Single-residue changes in an antibody Fv modelled against a YdaS family protein

An aspartate just beyond the hydrophobic N-terminal stretch of the target stood out in the modelled binding site, where the antibody engaged both its backbone and its side chain. The target was a YdaS family helix-turn-helix protein from Acetobacter orientalis, and the binder was an Fv of 236 residues. All structures and effects described here were computed, with no experimental measurement.

Target sequence: MAFIALMIKPDLKRIIDLAGGRKAVADRLGVSVQAIGQWKSVPALRVCVVSEMAGLLPHQIRPDVFPAPTQQKGEAA

Starting design: VH: QVQLVQSGAEVKKPGASVKVSCKASGYTFTDYFINWVRQATGQGLEWMGGMDPKDGITGYAQKFQGRVTMTTNTAISTAYMELSSLRSEDTAVYYCVRVKPPSDDDDGYNEDMPWGQGTLVTVSS VL: QSVLTQPPSASGTPGQRVTISCSGSSSNIGIFEVSWYQQLPGTAPKLLIYSNSKRASGVPDRFSGSKSGTSASLAIGGLQSEDEADYYCAAVDVDSIPELVFGGGTRLTVL

Structure prediction before any mutation:
Amino acid sequence: MAFIALMIKPDLKRIIDLAGGRKAVADRLGVSVQAIGQWKSVPALRVCVVSEMAGLLPHQIRPDVFPAPTQQKGEAA
Amino acid sequence: QVQLVQSGAEVKKPGASVKVSCKASGYTFTDYFINWVRQATGQGLEWMGGMDPKDGITGYAQKFQGRVTMTTNTAISTAYMELSSLRSEDTAVYYCVRVKPPSDDDDGYNEDMPWGQGTLVTVSS
Amino acid sequence: QSVLTQPPSASGTPGQRVTISCSGSSSNIGIFEVSWYQQLPGTAPKLLIYSNSKRASGVPDRFSGSKSGTSASLAIGGLQSEDEADYYCAAVDVDSIPELVFGGGTRLTVL
Repeated sequence: MAFIALMIKPDLKRIIDLAGGRKAVADRLGVSVQAIGQWKSVPALRVCVVSEMAGLLPHQIRPDVFPAPTQQKGEAA
Repeated sequence: QVQLVQSGAEVKKPGASVKVSCKASGYTFTDYFINWVRQATGQGLEWMGGMDPKDGITGYAQKFQGRVTMTTNTAISTAYMELSSLRSEDTAVYYCVRVKPPSDDDDGYNEDMPWGQGTLVTVSS
Repeated sequence: QSVLTQPPSASGTPGQRVTISCSGSSSNIGIFEVSWYQQLPGTAPKLLIYSNSKRASGVPDRFSGSKSGTSASLAIGGLQSEDEADYYCAAVDVDSIPELVFGGGTRLTVL
């Protein structure tokens, strides 16, 4: 996990709104609007699609799953 | 009872380095992140970076890249922050903070975010 | 100049309601949750609000948080003399490498 911050996580409601709303996300993923409504976060397997729809990068919506470009293993080179 | 106890105040000259320690107790050290935040006298809070003690992965604020190193000694439940090439504007109180890792199953109870008592570092010529 | 902008001061009298604003951008408050910290004189900060509007353990319900667009607000109802403190908002910013950013702080005076 490369992202380490004080109790701060992505705003799921806002991310879904940026992606075009629950219906747009549901239609793109082939799931119901109700299924989106039960998310607590963007599911790991859905991150790439949802981030593309929202105009964001995967680590910006799930930094716990996708490392930031320069924080992976702290300058291990 | 969770506690974070930091090392004592330090006085340094410009160009020197300082290493502040933060000893944790009352919880499983490797289950939580440690962040470092500083505050110059009469000024606001500034995040410096953090570390996951489980695997040693760090994330540093861009302002401190190249000058800060965060490490741990898990055998004694202690985190360290080292800041090099000190300048007078690095005069501040430095805090360690325990941070719950993010998860999908957030029951809304991160009611216990302990901060260390702070370590004053004074940089003067 | 802070990435997150707060008024430098606020004031109120006991029993009144006070709000403290926090203005950010689409790269921080627009996509990340907001937290608020209280710092009483001479002490370390403590978490007050997380996830935009949830109160940390032991925080009275007269403290509330909200968020709209790229701005957040902390409200303190039923103002008490012990509320005199500095208040900071915080969010992650991803304009470049993700990092935590704080507002510049608001000093609340209880008159």

Numbering is sequential along each chain. Binder residues carry the prefix VH or VL, and unprefixed residues belong to the target. Each mutant was made from, and compared with, the best design so far, termed the template.

In the starting model the aspartate, D11, formed a salt bridge with framework residue VL K67, a hydrogen bond with VL N52 and a backbone hydrogen bond with VL I31. The preceding loop ran across both domains: VH F33 and VH M113 met I4 and M7, VL S35, VL V92 and VL L100 surrounded I8, and VL F32 and VL E33 lay along K9 and P10. The light chain also reached the helical residues R14, H59 and Q60.

The first mutant, VH D55S, had predicted binding on par with that of the template. Neither the aspartate nor the serine at this CDR-H2 position made a lasting contact with the target, so the lost charge probably lay too far away to matter. The change was not kept.

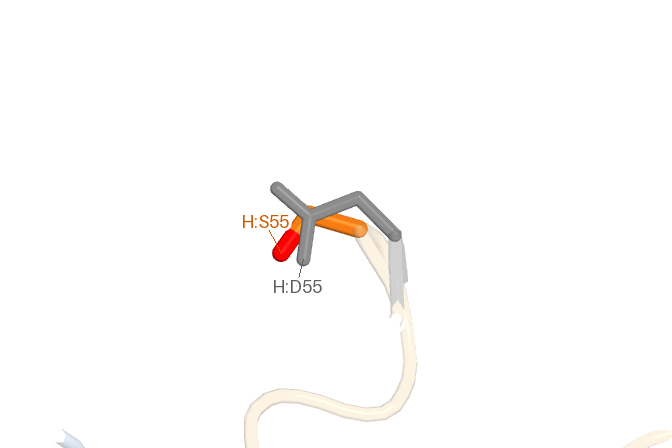
VH D55S with the old binder laid onto the new pose, the old side chain in gray and the new in orange; target residues, blue in these close-ups, are too distant to be drawn here. Each close-up shows one of several predicted models, with close polar atoms joined by dashes; only those that persist from model to model count as bonds in the text.

With VH P102R introduced, the predicted affinity fell. The CDR-H3 proline had no persistent target contact, and the mutant could not be placed reliably on the target, so contacts did not explain the loss. Proline restricts the backbone and may have helped to shape this long loop. The template was retained.

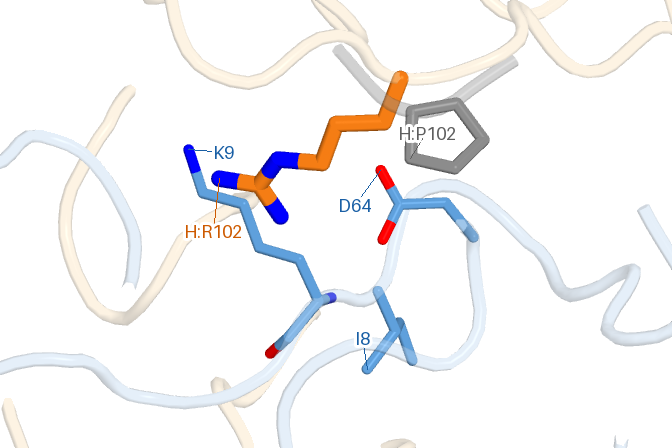
VH P102R laid onto the earlier design's pose, with target residues I8, K9 and D64.

When VL F32R was introduced, the predicted result was a severe impairment of binding. The CDR-L1 phenylalanine had rested against K9 and P10, whereas the arginine mutant gave no dependable model of the complex. An aromatic face suits a proline ring and the aliphatic part of a lysine. Arginine presumably lost that fit while bringing a positive charge near K9, and the change was discarded.

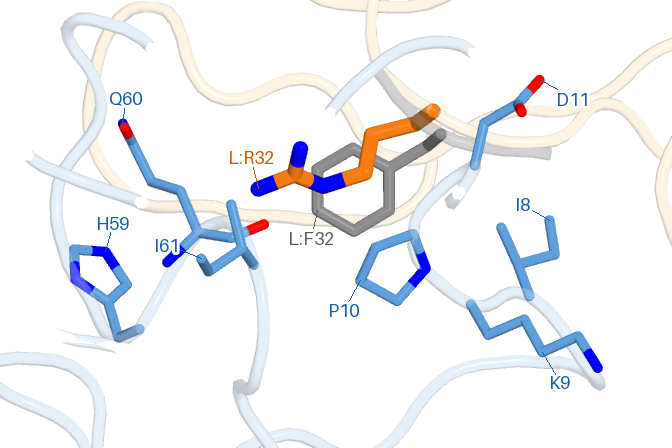
VL F32R laid onto the earlier design's pose, with target residues I8 to D11 and H59 to I61.

The change VL V92P was computed to destabilize the complex. The CDR-L3 valine had been part of the nonpolar surface around I8, and with proline the binding mode became uncertain. Although also nonpolar, proline lacks the branched side chain and the backbone amide hydrogen, so it may have distorted the base of the loop. Valine was kept.

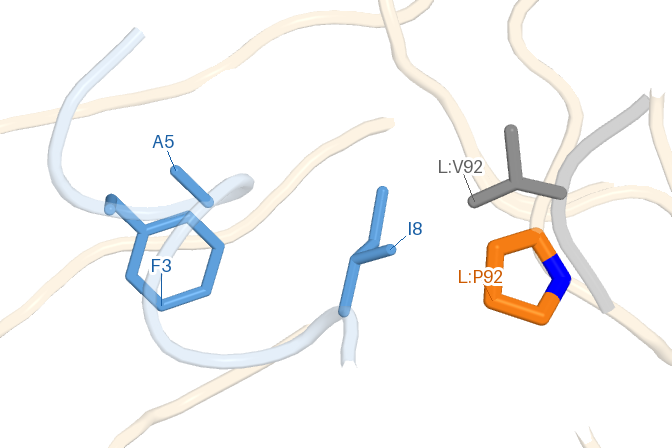
VL V92P, with target residues F3, A5 and I8.

In the presence of VH M113Q, predicted binding appeared enhanced. The CDR-H3 methionine had lain against M7, while the glutamine only grazed it, and a new contact appeared between VH W47 and L6. A weaker local contact does not itself explain a gain, but the N-terminal stretch of the target may have settled differently once the methionine was gone. This mutant became the template.

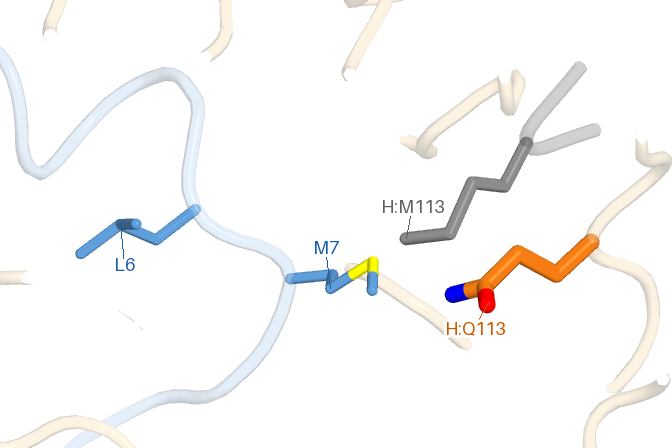
VH M113Q, with target residues L6 and M7.

With VL S51Y, the complex was predicted to form far less readily. The CDR-L2 serine had been in marginal contact with K9, and no trustworthy arrangement was obtained with tyrosine. The likeliest reading was that a large ring could not be accommodated beside the K9 to D11 segment, so a light contact need not signal spare room. The template stayed as it was.

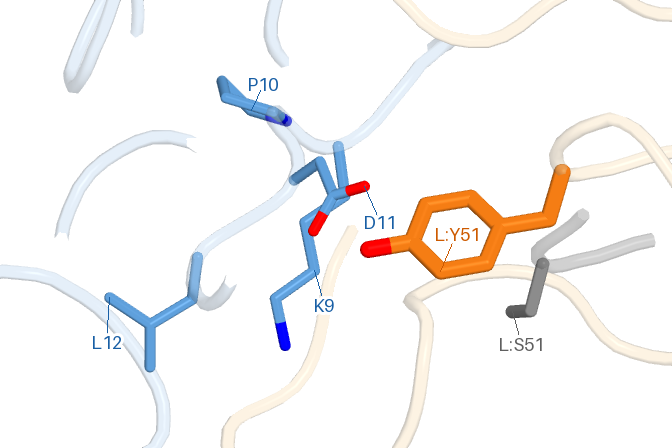
VL S51Y, with target residues K9, P10, D11 and L12.

The next mutant, VL N52S, had weaker predicted binding than the template. The CDR-L2 asparagine had hydrogen-bonded to D11, whereas the shorter serine made no sustained target contact. The carboxylate of VL E33 now lay close to that of D11, and the contact between VH W47 and L6 disappeared. D11 thus seemed to need a donor long enough to reach it, particularly with a like charge nearby. Asparagine was retained.

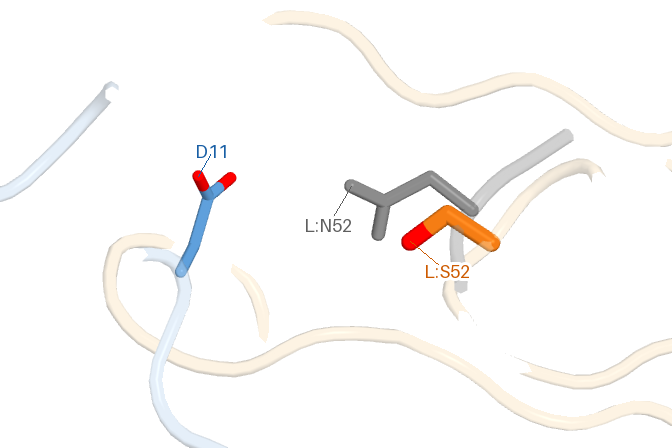
VL N52S, with target residue D11.

On introduction of VH N35F, the predicted affinity dropped sharply. In the template, this CDR-H1 asparagine formed a hydrogen bond with the backbone of A5, and the mutant could not be positioned with confidence. Phenylalanine cannot make that bond and probably crowded the path of the target chain, even though the side chains of that stretch are hydrophobic. The change was dropped.

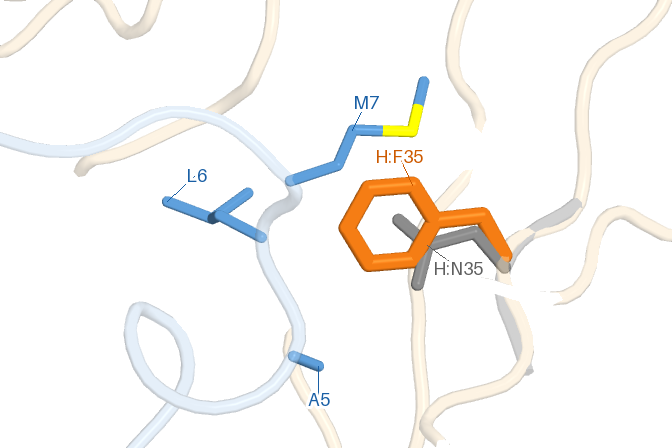
VH N35F laid onto the earlier design's pose, with target residues A5, L6 and M7.

When VL G30E was introduced, the predicted result was an improvement in binding. The CDR-L1 glycine had offered only a backbone hydrogen bond to R14. The glutamate formed a salt bridge with R14 and lay against both R14 and L18. It apparently suited this helix face by pairing a terminal negative charge with a short aliphatic stem. The change joined VH M113Q in the template.

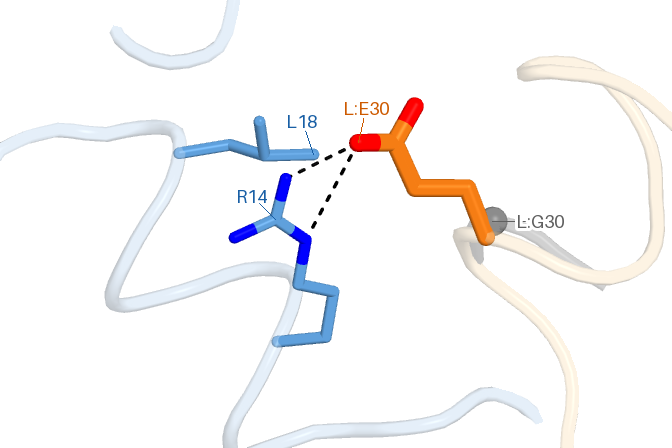
VL G30E, with target residues R14 and L18.

The change VL V94S was computed to stabilize the complex. In the template, the CDR-L3 valine made a backbone hydrogen bond to H59 and leaned against Q60. Serine preserved the bond to H59 and formed a hydrogen bond with Q60, while VL F32 gained contact with Q60 and VL P98 with H59. A small hydroxyl side chain probably matched the polar glutamine better and let neighbouring residues close in. This change was also carried forward.

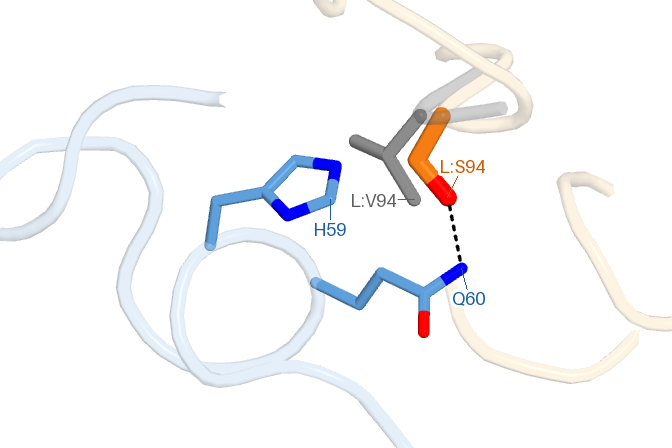
VL V94S, with target residues H59 and Q60.

In the presence of VH I57K, predicted binding appeared essentially unaffected. The CDR-H2 isoleucine had touched M1 and F3, and the lysine kept only the contact with F3. Its methylene groups may have stood in for isoleucine, and the contact with the terminal methionine seemed to contribute little. The template was unchanged.

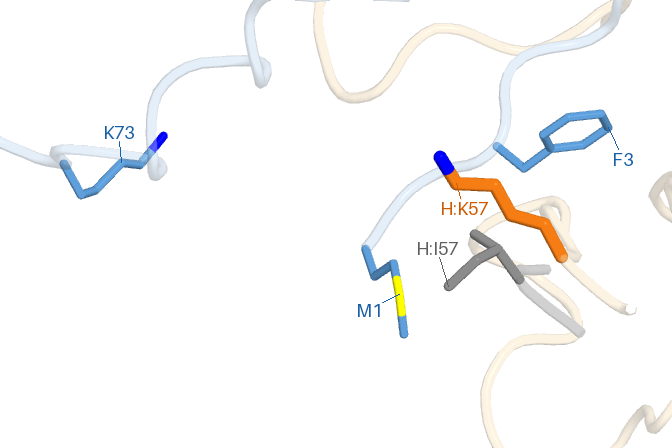
VH I57K, with target residues M1, F3 and K73.

With VL F32L, the complex was predicted to form much less readily. In this template the phenylalanine spanned P10 and Q60, but leucine reached only P10. VL S94 pressed more closely on Q60 without making up the loss. Taken with the arginine mutant, this suggested that hydrophobicity alone was insufficient and that a broad, flat ring was needed between these two parts of the target. Phenylalanine was kept.

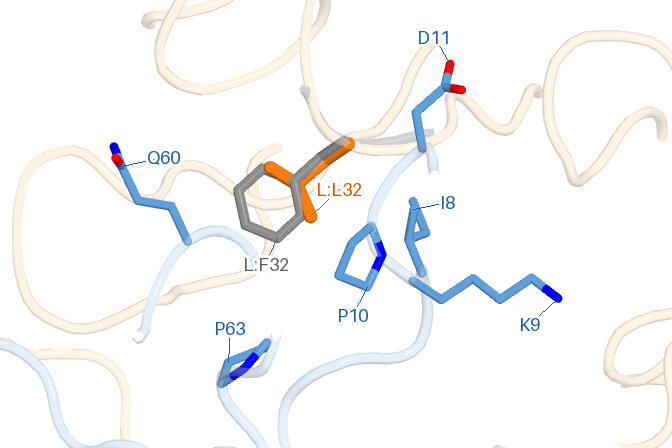
VL F32L, with target residues I8 to D11, Q60 and P63.

The VL E30W mutant had weaker predicted binding than the template. Tryptophan still covered R14 and L18, but a backbone hydrogen bond to R14 replaced the salt bridge, and the backbone hydrogen bond between VL S96 and H59 was lost. Covering the same residues with a larger, neutral side chain apparently could not substitute for the charge pair. The change was not adopted.

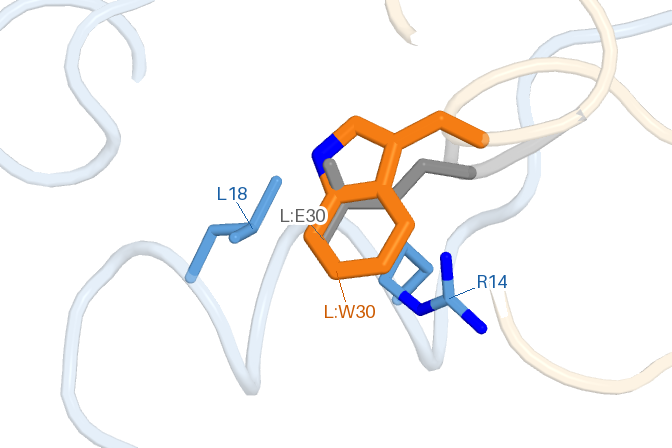
VL E30W, with target residues R14 and L18.

With the reversion VL E30G introduced, the predicted affinity declined. Glycine returned to the backbone hydrogen bond with R14, giving up the salt bridge and the side-chain contacts with R14 and L18. The bond between VL S96 and H59 again disappeared. Since both a very large and a minimal neutral residue fell short, the negative charge was the most plausible source of the advantage, and glutamate remained.

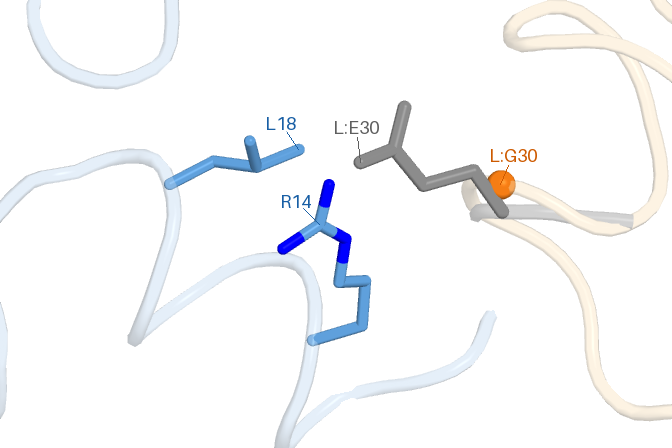
VL E30G, with target residues R14 and L18.

When VL S35G was introduced, the predicted result was no appreciable change in binding. The CDR-L1 serine had lain against I8, which glycine scarcely reached. VH Y109 lost its contact with K9 and VH N110 its hydrogen bond to the backbone of M7, while VL S94 moved closer to Q60. The contacts did not make clear why these losses were tolerated. Serine stayed in the template.

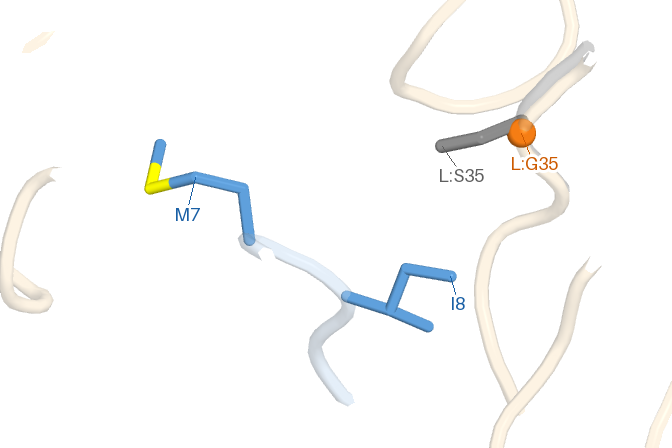
VL S35G, with target residues M7 and I8.

The change VH G50M was computed to be roughly neutral for binding. The CDR-H2 glycine had no regular target contact, whereas methionine met I4 and A5, and VH Y109 gained contacts with M7 and I8. There was evidently room for a flexible nonpolar side chain, but the cost of accommodating it may have offset the added contact. It was not carried forward.

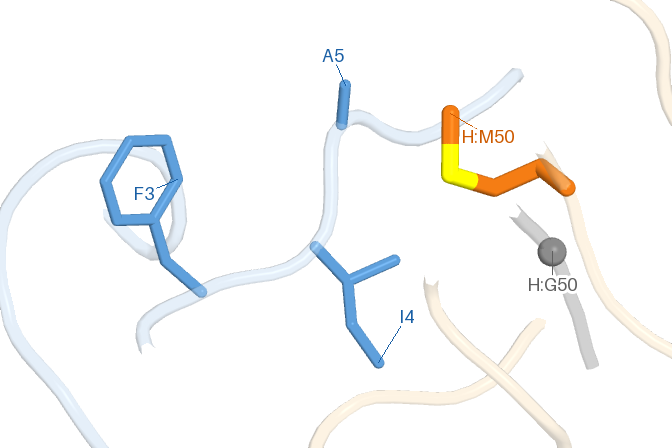
VH G50M, with target residues F3, I4 and A5.

In the presence of VL F32Y, predicted binding appeared diminished. Whereas phenylalanine lay against P10 and Q60, tyrosine lay against K9 and P10 and hydrogen-bonded to the backbone of Q60, and VL S94 gained contact with Q60. The loss was smaller than those seen with arginine or leucine, consistent with a preference for an aromatic ring. The hydroxyl may have displaced the ring or been costly to bury despite its new bond. Phenylalanine was retained.

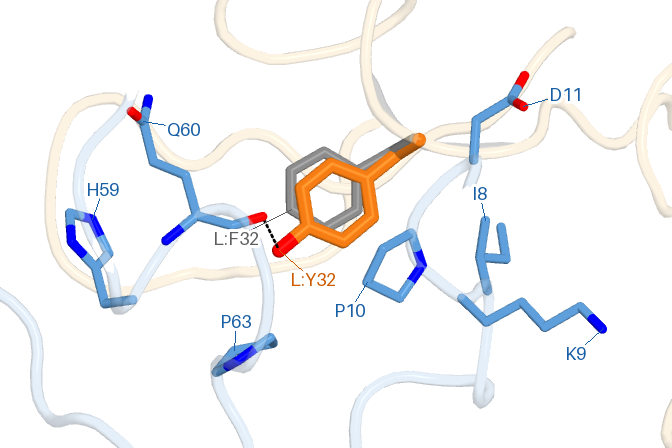
VL F32Y, with target residues I8 to D11, H59, Q60 and P63.

The best design overall combined VH M113Q with VL G30E/V94S. Its predicted binding was far better than that of the starting design, and its interface was modelled with confidence.

Final design: VH: QVQLVQSGAEVKKPGASVKVSCKASGYTFTDYFINWVRQATGQGLEWMGGMDPKDGITGYAQKFQGRVTMTTNTAISTAYMELSSLRSEDTAVYYCVRVKPPSDDDDGYNEDQPWGQGTLVTVSS VL: QSVLTQPPSASGTPGQRVTISCSGSSSNIEIFEVSWYQQLPGTAPKLLIYSNSKRASGVPDRFSGSKSGTSASLAIGGLQSEDEADYYCAAVDSDSIPELVFGGGTRLTVL

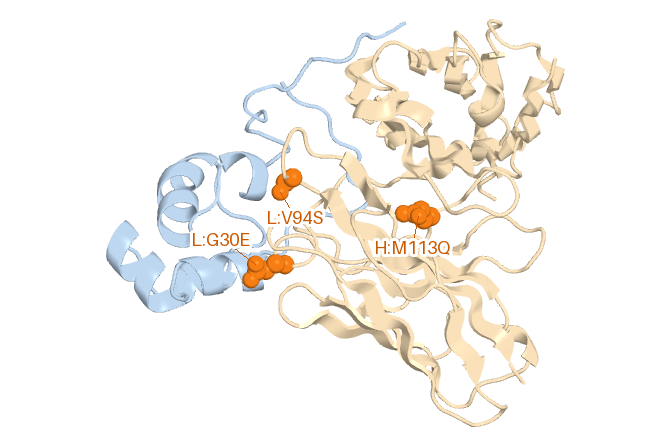
The final complex, with the target in pale blue, the binder in pale orange and the side chains that differ from the start as orange spheres.

Taken together, the predictions favored a binder that held the I8 to D11 loop with its light chain while also engaging the adjacent helices. Backbone hydrogen bonds from VL I31 and VL E33 secured D11 and K9, and the D11 side chain was met by a donor of sufficient reach at VL N52 and a positive charge at VL K67. Phenylalanine was preferred at VL 32, between P10 and Q60, and valine at VL 92, which joined VL L100 beside I8. On the helices, the models favored an acidic side chain at VL 30 facing R14 and a small polar one at VL 94 facing Q60. Along the N-terminal stretch, they favored asparagine over phenylalanine at VH 35 and glutamine over methionine at VH 113.

The predictions argued against bulky rings at VH 35 and VL 51, a shorter donor at VL 52, neutral residues at VL 30, proline at VL 92, arginine in place of proline at VH 102, and each replacement tried for VL F32. VH 50, VH 55, VH 57 and VL 35 tolerated the changes tested, without gain. Matching the charge and shape of individual target residues served predicted binding better than simply adding contact.